Fitting an antibody to a Bacillota transposon-transfer assisting protein

How does a binder cover an oily patch ringed with negative charge? That is the problem posed by this site on a transposon-transfer assisting protein from Bacillota. Methionine, phenylalanine and leucine side chains, which favor burial, lie close to aspartates and glutamates, which need water or polar partners.

The target sequence is: MMDLAMNFDADECLVTAMFDKGNRNDTMEAIDHIIPFLKGDADMIGLVCNTIRKLFCMSDEGYEVFLMDLEEYKMELEEEEEE

The starting antibody Fv is: VH: QITLKESGPTLVKPTQTLTLTCTFSGFSLNTLNNRVSWIRQPPGKALEWLASITYGDTNYNNPSLKSRLTVTKDTSKNQVVLTMTNMDPVDTATYYCARLRFRVEGGYVADVWGQGTLVTVSS VL: DIQMTQSPSSLSTSVGDRVTITCRASQGIYKFLAWYQQKPGKAPKLLIYAADRLRSGVASRFSGSGSGTDFTFTISSLQPEDVATYFCQQTQDPFQTFGQGTKLEIK

Structure prediction before any mutation:
Amino acid sequence: MMDLAMNFDADECLVTAMFDKGNRNDTMEAIDHIIPFLKGDADMIGLVCNTIRKLFCMSDEGYEVFLMDLEEYKMELEEEEEE
Amino acid sequence: QITLKESGPTLVKPTQTLTLTCTFSGFSLNTLNNRVSWIRQPPGKALEWLASITYGDTNYNNPSLKSRLTVTKDTSKNQVVLTMTNMDPVDTATYYCARLRFRVEGGYVADVWGQGTLVTVSS
Amino acid sequence: DIQMTQSPSSLSTSVGDRVTITCRASQGIYKFLAWYQQKPGKAPKLLIYAADRLRSGVASRFSGSGSGTDFTFTISSLQPEDVATYFCQQTQDPFQTFGQGTKLEIK
């Protein structure tokens, strides 16, 4: 099984970090839930679908390693919390 | 801390073009989970959604007003601009910008609002 | 196009009373519904999203319920500071649609 973590671009890393649920399958499900809200935006649907596809092809162990690479993105996103 | 503030003219004559700027801080439009919406409220009346600015190239406009509305963003300045043409006295309203945050089970919800700016359209 | 209809349009009741406001969607929206409070002269404030999820920091006397097309907003025991107009909003699609509002007053 090929590890595709090195082939994620910055936007795909951001998408994964935004929706991370601590494991690969729950993260994929969370990302999938945004698709109806992107109607008419083919580029964003493509980004989200590619991200899901790459996560699908990854092992659960590969996802655990990938999460370490996402930590910087997750820290930036936490700064946007409402009061 | 997340804030949004509307700025622009408070008095516009009929047929003129209104330009309003929303300046925000504490979040980015460079992510899928944030949007900014323009919403107006005529005095004593219901809220009316005008437009939403998204992360992508596709923005959403209220179909009943689409020919009159242009929305743009400048993410380097944390600004969103609404332009509305051919203003009429019925467009007198308080204009708000609001941050929409995506909730997985709840969709995009307007969880932080600007204070609003009253725009009066009068001769 | 999803239309939202609120009932009643206004309500006058006493401190301590239970308040019920309903919202109906013109088509099924599952639980994609939000409730906002707007006090006079102020911007709206989000209270409830996903039909029944209370936003952090919102008083527990506020609650929501429903799914599909019929939704209910409840204040269990009305307080003086709850005088406001309340709006529902569908959150199912990118075309935000608000109810016409319910103006709540104290007798």
């Amino acid at each position: 099984m090929m590890d595709l973590a090195m082939n994620f671009d910055a936007d795909e890393c951001l998408v994964t970090a935004m929706f991370d649920k601590g494991n690969r399958n729950d993260t994929m499900e969370a990302i999938d839930h945004i698709i109806p809200f992107l109607k008419g935006d083919a580029d964003m649907i493509g980004l989200v679908c590619n991200t899901i596809r790459k996560l699908f092809c990854m092992s659960d162990e590969g996802y655990e390693v990938f999460l370490m690479d996402l930590e910087e993105y997750k820290m930036e996103l936490e700064e946007e919390e409402e009061e | 801390q997340i804030t949004l503030k509307e700025s622009g003219p408070t008095l516009v004559k009929p047929t003129q073009t209104l330009t309003l700027t929303c300046t925000f801080s504490g979040f980015s439009l460079n992510t899928l989970n944030n949007r900014v919406s323009w919403i107006r409220q005529p005095p004593g009346k219901a809220l009316e959604w005008l437009a939403s600015i998204t992360y992508g190239d596709t923005n959403y406009n209220n179909p009943s007003l689409k020919s009159r509305l242009t929305v743009t963003k400048d993410t380097s300045k944390n600004q969103v601009v609404l332009t509305m043409t051919n203003m009429d006295p019925v467009d007198t309203a308080t204009y708000y910008c609001a941050r929409l945050r995506f909730r997985v089970e709840g969709g995009y919800v307007a969880d932080v609002w600007g204070q609003g700016t009253l725009v009066t359209v009068s001769s | 196009d999803i239309q939202m209809t609120q009932s009643p349009s206004s309500l006058s009741t006493s401190v301590g009373d239970r308040v019920t406001i309903t919202c109906r969607a013109s088509q099924g929206i599952y639980k994609f519904l939000a409730w906002y409070q707007q006090k006079p002269g102020k911007a709206p404030k989000l209270l409830i999203y996903a039909a029944d999820r209370l936003r952090s920091g919102v008083a527990s006397r506020f609650s929501g319920s429903g799914s599909g097309t019929d939704f209910t907003f409840t204040i269990s025991s009305l307080q003086p500071e709850d005088v406001a107009t309340y709006f529902c909003q569908q959150t199912q699609d990118p075309f935000q649609t608000f109810g016409q509002g319910t103006k709540l007053e104290i007798k």

Binder residues carry HC for the heavy chain or LC for the light chain, and all others belong to the target. Numbering runs sequentially along each chain. The structures and binding effects are all model predictions, so experiments might show something different. Each trial modifies the current lead, initially the starting Fv.

What's the verdict on HC p.Phe27Asn + p.Leu32His + p.Thr58Tyr? Unfavorable, with much weaker predicted binding. In the lead, HC Phe27 rests against target Glu80, HC Leu32 meets Met18 and Met44, and HC Thr58 hydrogen-bonds to the Gly40 backbone. A polar histidine may suit the methionines poorly, but the variant cannot be placed reliably, and no one change can be blamed.

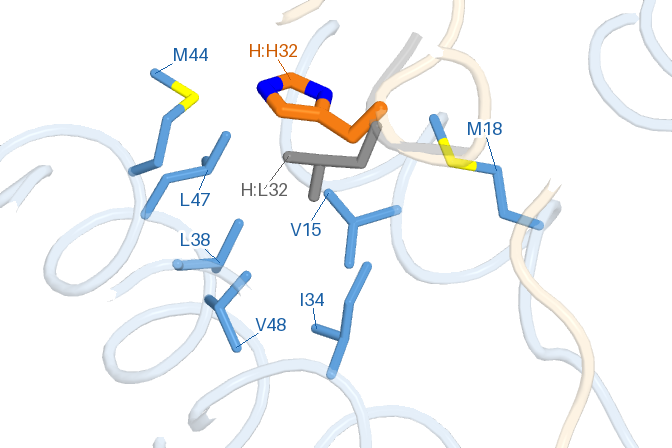
HC p.Leu32His is overlaid on the lead's pose near Met18 and Met44, with the old side chain gray, the new one orange and target residues blue. Throughout, dashed lines are the polar contacts of just the one model drawn; the discussion ignores those that don't recur across predictions.

Can you tell whether HC p.Gly26Lys + LC p.Thr91Met improves or worsens binding? It is predicted to worsen it greatly. HC Gly26 only brushes target Glu79 and Glu80, as LC Thr91 does Phe37. Both replacements look chemically compatible with those neighbors, so their bulk may be the trouble, though no dependable structure supports that inference.

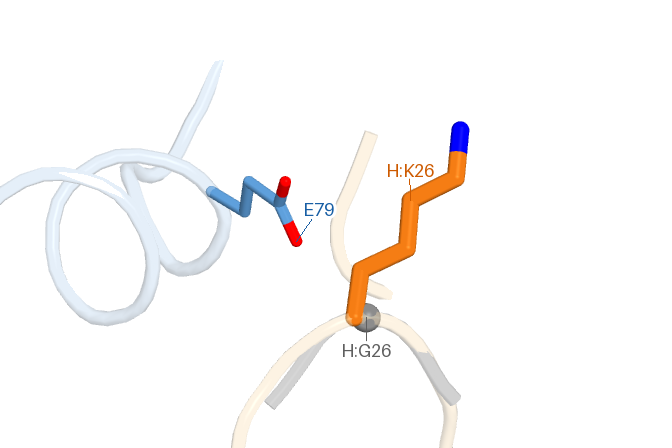
HC p.Gly26Lys is overlaid on the lead's pose beside target Glu79.

Is HC p.Thr58Ser + HC p.Tyr108Gly + LC p.Arg55Gln beneficial, detrimental or neutral? Detrimental, in the model. The changes remove the HC Tyr108 ring that lies against target Phe37 and the LC Arg55 charge that pairs with Glu82. Serine keeps a hydroxyl at HC position 58, but the pose is too uncertain to say whether it still reaches Gly40.

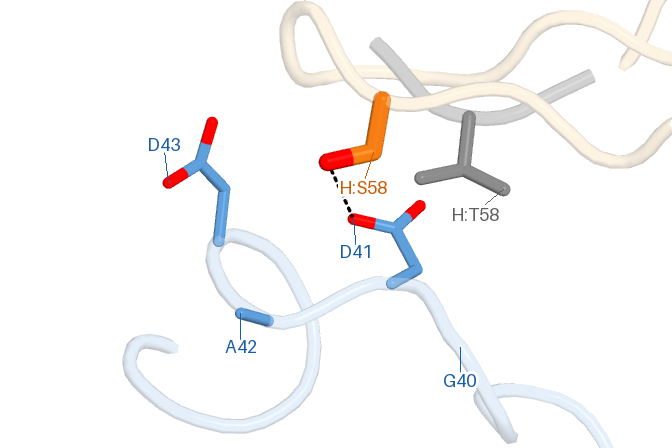
HC p.Thr58Ser appears with target Gly40, Asp41, Ala42 and Asp43.

Does HC p.Asn30Asp + p.Tyr60His + p.Tyr108Thr give the target a stronger partner than the current lead? No, a far weaker one is predicted, with no clear binding geometry. HC Asn30 grazes target Leu14, HC Tyr60 hydrogen-bonds to the Lys39 backbone, and HC Tyr108 contacts Phe37. Losing both tyrosines while adding negative charge near an acidic target could be costly.

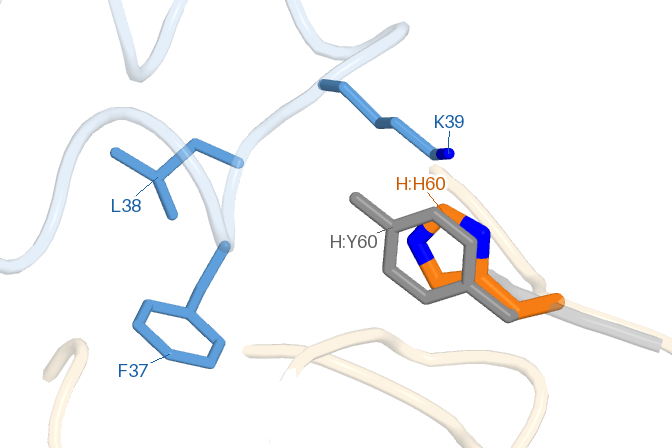
HC p.Tyr60His is overlaid on the lead's pose near target Phe37, Leu38 and Lys39.

What's the verdict on HC p.Thr58Tyr + LC p.Phe32Ser? Unfavorable: modelled binding weakens. Tyrosine may be too large where HC Thr58 fits against target Gly40 and Asp41, and serine cannot supply the aromatic surface that LC Phe32 offers Phe37. Without a trustworthy pose, either explanation remains open.

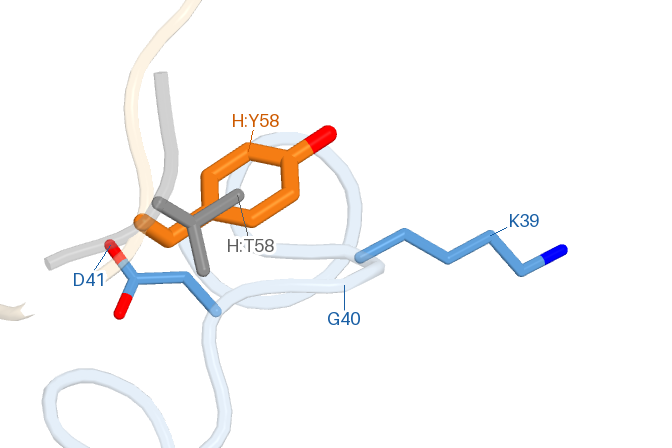
HC p.Thr58Tyr appears with target Lys39, Gly40 and Asp41.

Does HC p.Asn33Ala improve or worsen binding? It improves predicted binding, and this variant becomes the current lead. Both residues contact target Met18 from CDR-H1, but a small nonpolar methyl probably suits methionine better than an amide does. Elsewhere, LC Asp93 gains a salt bridge to Lys39, and HC Asp111 no longer crowds the like-charged Glu82.

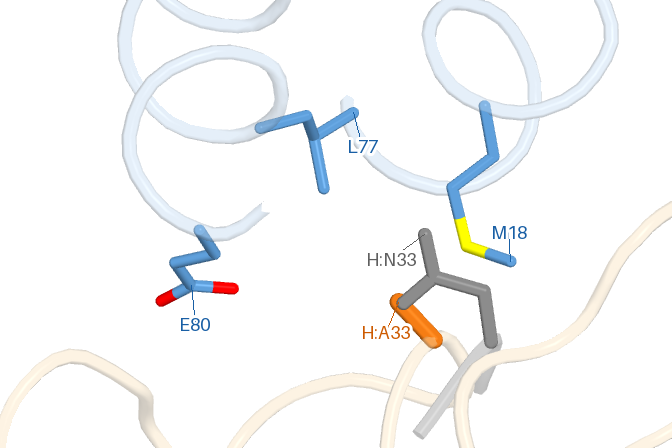
HC p.Asn33Ala appears with target Met18, Leu77 and Glu80.

Would you call HC p.Tyr60Phe + p.Phe102Asn beneficial, detrimental or neutral? Strongly detrimental, by prediction, and the binder's placement becomes unclear. HC Phe102, in CDR-H3, nestles among target Phe19, Ile34 and Phe37, an oily setting that likely disfavors asparagine. The other change deletes the hydroxyl with which HC Tyr60 reaches the Lys39 backbone.

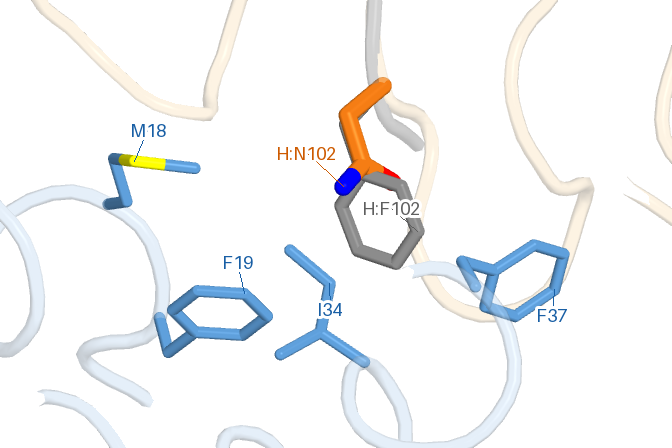
HC p.Phe102Asn is overlaid on the lead's pose among target Met18, Phe19, Ile34 and Phe37.

Could HC p.Gly56Lys give the target a stronger partner? No, the model expects a weaker one. This CDR-H2 glycine skims target Asp41 and Met44, yet lysine finds no lasting partner despite the nearby acids. The binder shifts: HC Leu32 gains contacts with Asp11, Val15 and Leu47, while HC Ala33 loses its packing against Met18, HC Arg35 its bond to Phe37, and HC Tyr55 its contact with Met44.

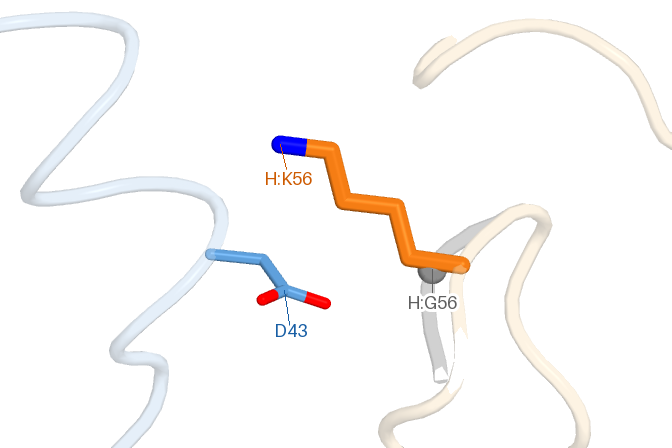
HC p.Gly56Lys appears near target Asp43, with the previous binder overlaid on the new pose.

How does HC p.Gly26Thr + p.Arg35His + p.Asp111Thr fare? Very unfavorably, with much weaker computed binding and no settled pose. Histidine may be too short to reproduce the hydrogen bond from HC Arg35 to the target's Phe37 backbone. HC Gly26 and HC Asp111 only skirt the target's acidic end, though replacing them could alter loop shape.

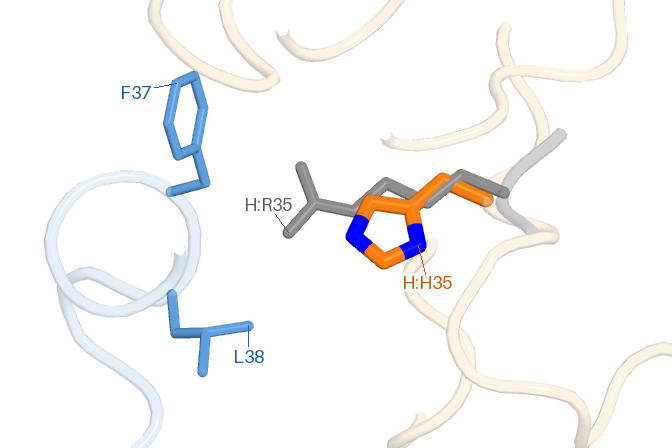
HC p.Arg35His is overlaid on the lead's pose beside target Phe37 and Leu38.

Will HC p.Arg99Lys + LC p.Gln92Arg improve or worsen binding? It worsens predicted binding sharply. HC Arg99 hydrogen-bonds to the target's Glu80 backbone, whereas lysine, despite its equal charge, holds no stable contact. Bonds from HC Ser28 to Glu80 and HC Arg101 to Leu77 also disappear. LC position 92 stays at the edge of Phe37, but may share the blame.

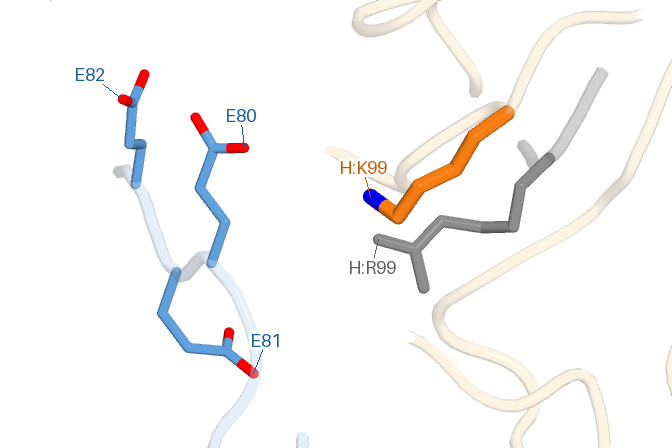
HC p.Arg99Lys appears with target Glu80, Glu81 and Glu82.

Is HC p.Gly26Ala + p.Leu32Ile + p.Arg35Lys beneficial, detrimental or neutral? Highly detrimental in the model, conservative as it looks. Isoleucine branches differently where HC Leu32 meets target Met18, Ile34 and Met44, lysine may miss the Phe37 backbone, and alanine restricts a flexible glycine position. No reliable complex emerges to separate these possibilities.

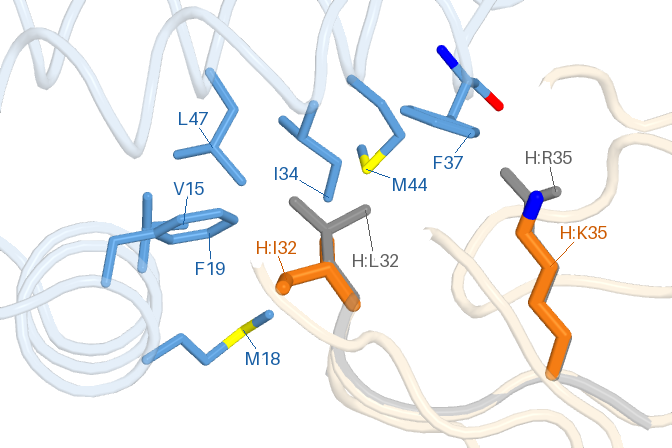
HC p.Leu32Ile + p.Arg35Lys is overlaid on the lead's pose near target Met18, Ile34, Phe37 and Met44.

Does HC p.Ala33Asn + HC p.Arg103Ser + LC p.Arg55Gln make a stronger partner? No, a much weaker one is expected, and its pose is doubtful. The less favored asparagine returns to the position beside target Met18, and serine cannot keep the salt bridges from HC Arg103 to Glu81 and Glu83. LC Arg55, only marginally touching Glu82 in this lead, also loses its charge.

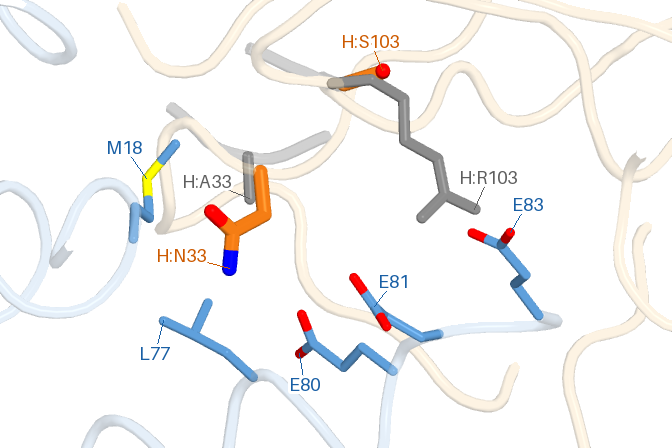
HC p.Ala33Asn + p.Arg103Ser is overlaid on the lead's pose near target Met18, Glu81 and Glu83.

What's the verdict on LC p.Gln92Leu? Unfavorable, with a large fall in predicted binding and no convincing pose. This CDR-L3 glutamine makes only glancing contact with target Phe37, a neighbor leucine might seem to suit. The contacts do not explain the loss.

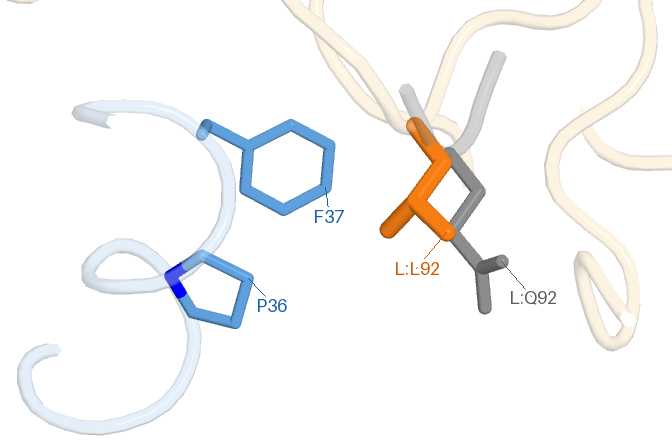
LC p.Gln92Leu appears with target Pro36 and Phe37.

Can you tell whether HC p.Tyr60Phe + LC p.Leu54Arg helps or hurts? It hurts modelled binding badly. Without its hydroxyl, HC position 60 loses the hydrogen bond to the target's Lys39 backbone, and the salt bridge from LC Asp93 to Lys39 goes too. LC Leu54 lightly touches Glu83, but arginine there finds no consistent partner to compensate.

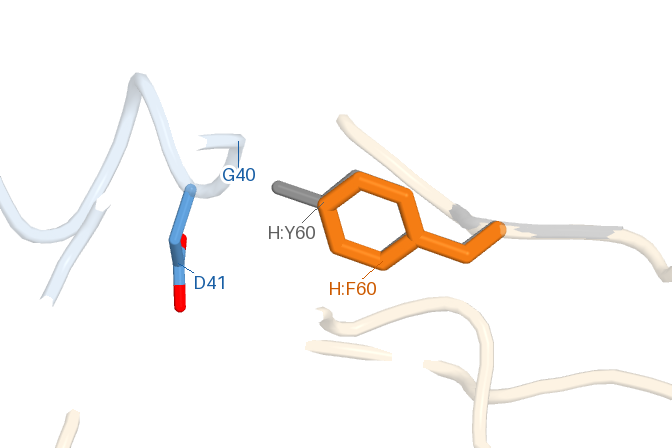
HC p.Tyr60Phe appears near target Gly40 and Asp41, with the previous binder overlaid on the new pose.

Would you call HC p.Gly56Lys + p.Gly107Leu beneficial, detrimental or neutral? Beneficial, by prediction, and both changes enter the current lead. HC Gly107 hardly reaches target Phe37, whereas leucine settles against Ile34 and Leu38. The binder shifts, with HC Leu32 gaining Asp11, Leu14 and Val15, and HC Lys56 just grazing Asp11 and Asp43. Since the lysine alone is unfavorable, the leucine appears to make the difference, probably by burying more hydrophobic surface.

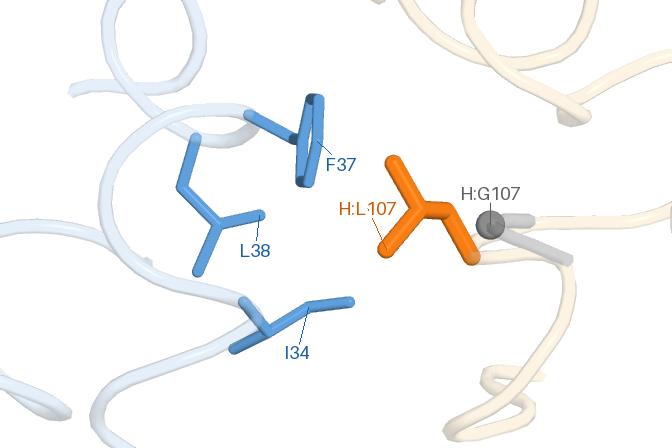
HC p.Gly107Leu appears with target Ile34, Phe37 and Leu38, with the previous binder overlaid on the new pose.

Could HC p.Ala33Arg + p.Tyr55Asn + p.Val104Pro give the target a stronger partner? Yes, a stronger one is predicted, and it becomes the current lead. HC Ala33 has only faint contacts after the shift, while arginine lies along target Leu14 and forms salt bridges with Glu76 and Glu80. HC Asn55 gives up tyrosine's hydrogen bond to Asp11, but HC Leu32 gains a backbone bond there. HC Pro104 covers Met18 and Phe19 as valine does. The new charge pairs plausibly help, although no change is tested alone.

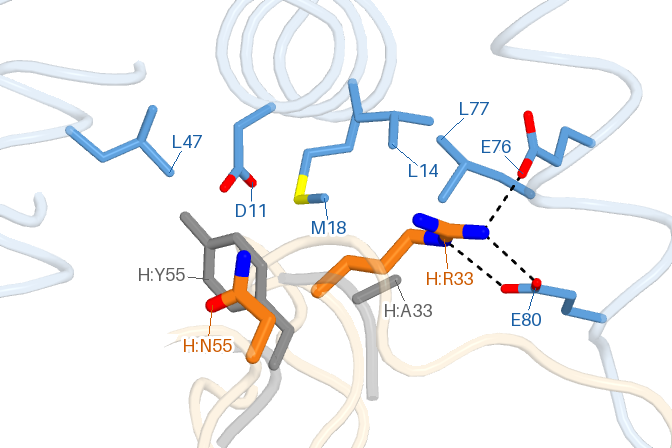
HC p.Ala33Arg + p.Tyr55Asn appears with target Asp11, Leu14, Glu76 and Glu80.

What's the verdict on LC p.Phe32Ile? Neutral: predicted binding is about the same, so the lead keeps phenylalanine. Either side chain rests against target Phe37, suggesting that nonpolar bulk suffices at this CDR-L1 position. New contacts from HC Arg33 to Glu76 and Leu77 may offset those that HC Ile2 and HC Phe27 lose with Glu80.

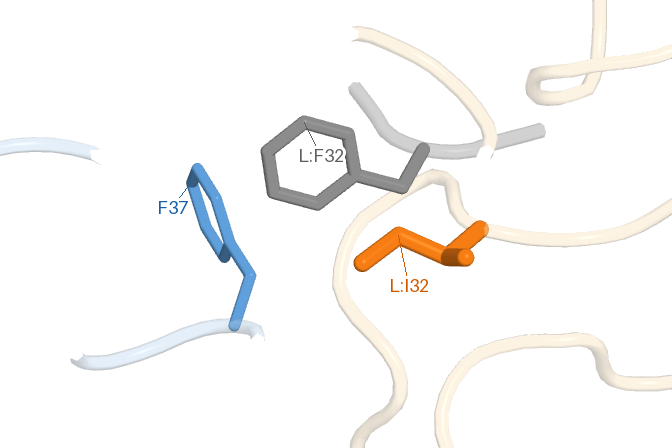
LC p.Phe32Ile appears beside target Phe37.

The highest-ranked design, predicted to bind far better than the start and modelled with a confident interface, carries HC p.Asn33Arg + p.Tyr55Asn + p.Gly56Lys + p.Val104Pro + p.Gly107Leu.

Its sequence is: VH: QITLKESGPTLVKPTQTLTLTCTFSGFSLNTLRNRVSWIRQPPGKALEWLASITNKDTNYNNPSLKSRLTVTKDTSKNQVVLTMTNMDPVDTATYYCARLRFRPEGLYVADVWGQGTLVTVSS VL: DIQMTQSPSSLSTSVGDRVTITCRASQGIYKFLAWYQQKPGKAPKLLIYAADRLRSGVASRFSGSGSGTDFTFTISSLQPEDVATYFCQQTQDPFQTFGQGTKLEIK

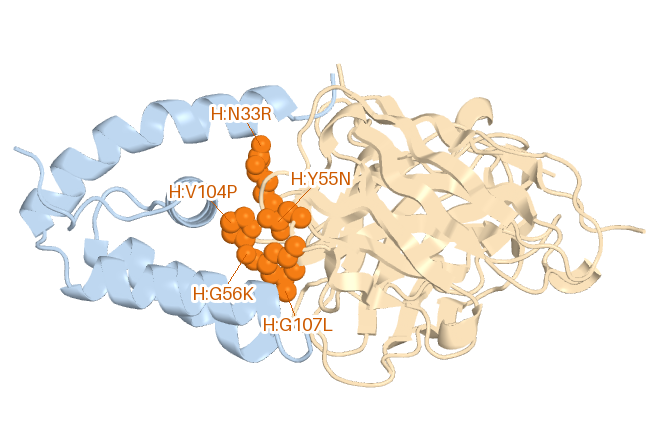
The whole complex shows the target in pale blue and the binder in pale orange, with side chains that differ from the start as orange spheres.

What, then, does this target want? The predictions favor nonpolar side chains over its oily center. HC Phe102 and HC Pro104 cover target Met18 and Phe19, HC Leu107 meets Ile34, and HC Leu32 meets Met44 and Leu47. Phenylalanine or isoleucine at LC position 32 serves Phe37.

Around that center, they favor positive charges and hydrogen-bond donors that reach a partner. HC Arg33, HC Arg101 and HC Arg103 pair with the cluster of Glu76, Glu80 and Glu81, while HC Arg99 holds the Glu80 backbone. HC Arg35, HC Tyr60 and HC Tyr108 converge on Asp41, and HC Thr58 bonds to Asp43.

The predictions disfavor leucine in place of LC Gln92, and lysine at HC position 56 without the accompanying HC Leu107. With less certainty, because the changes come in groups, they also argue against replacing HC Gly26, stripping the HC Tyr60 hydroxyl, trading interface rings for small or polar residues, and assuming that lysine can stand in for arginine.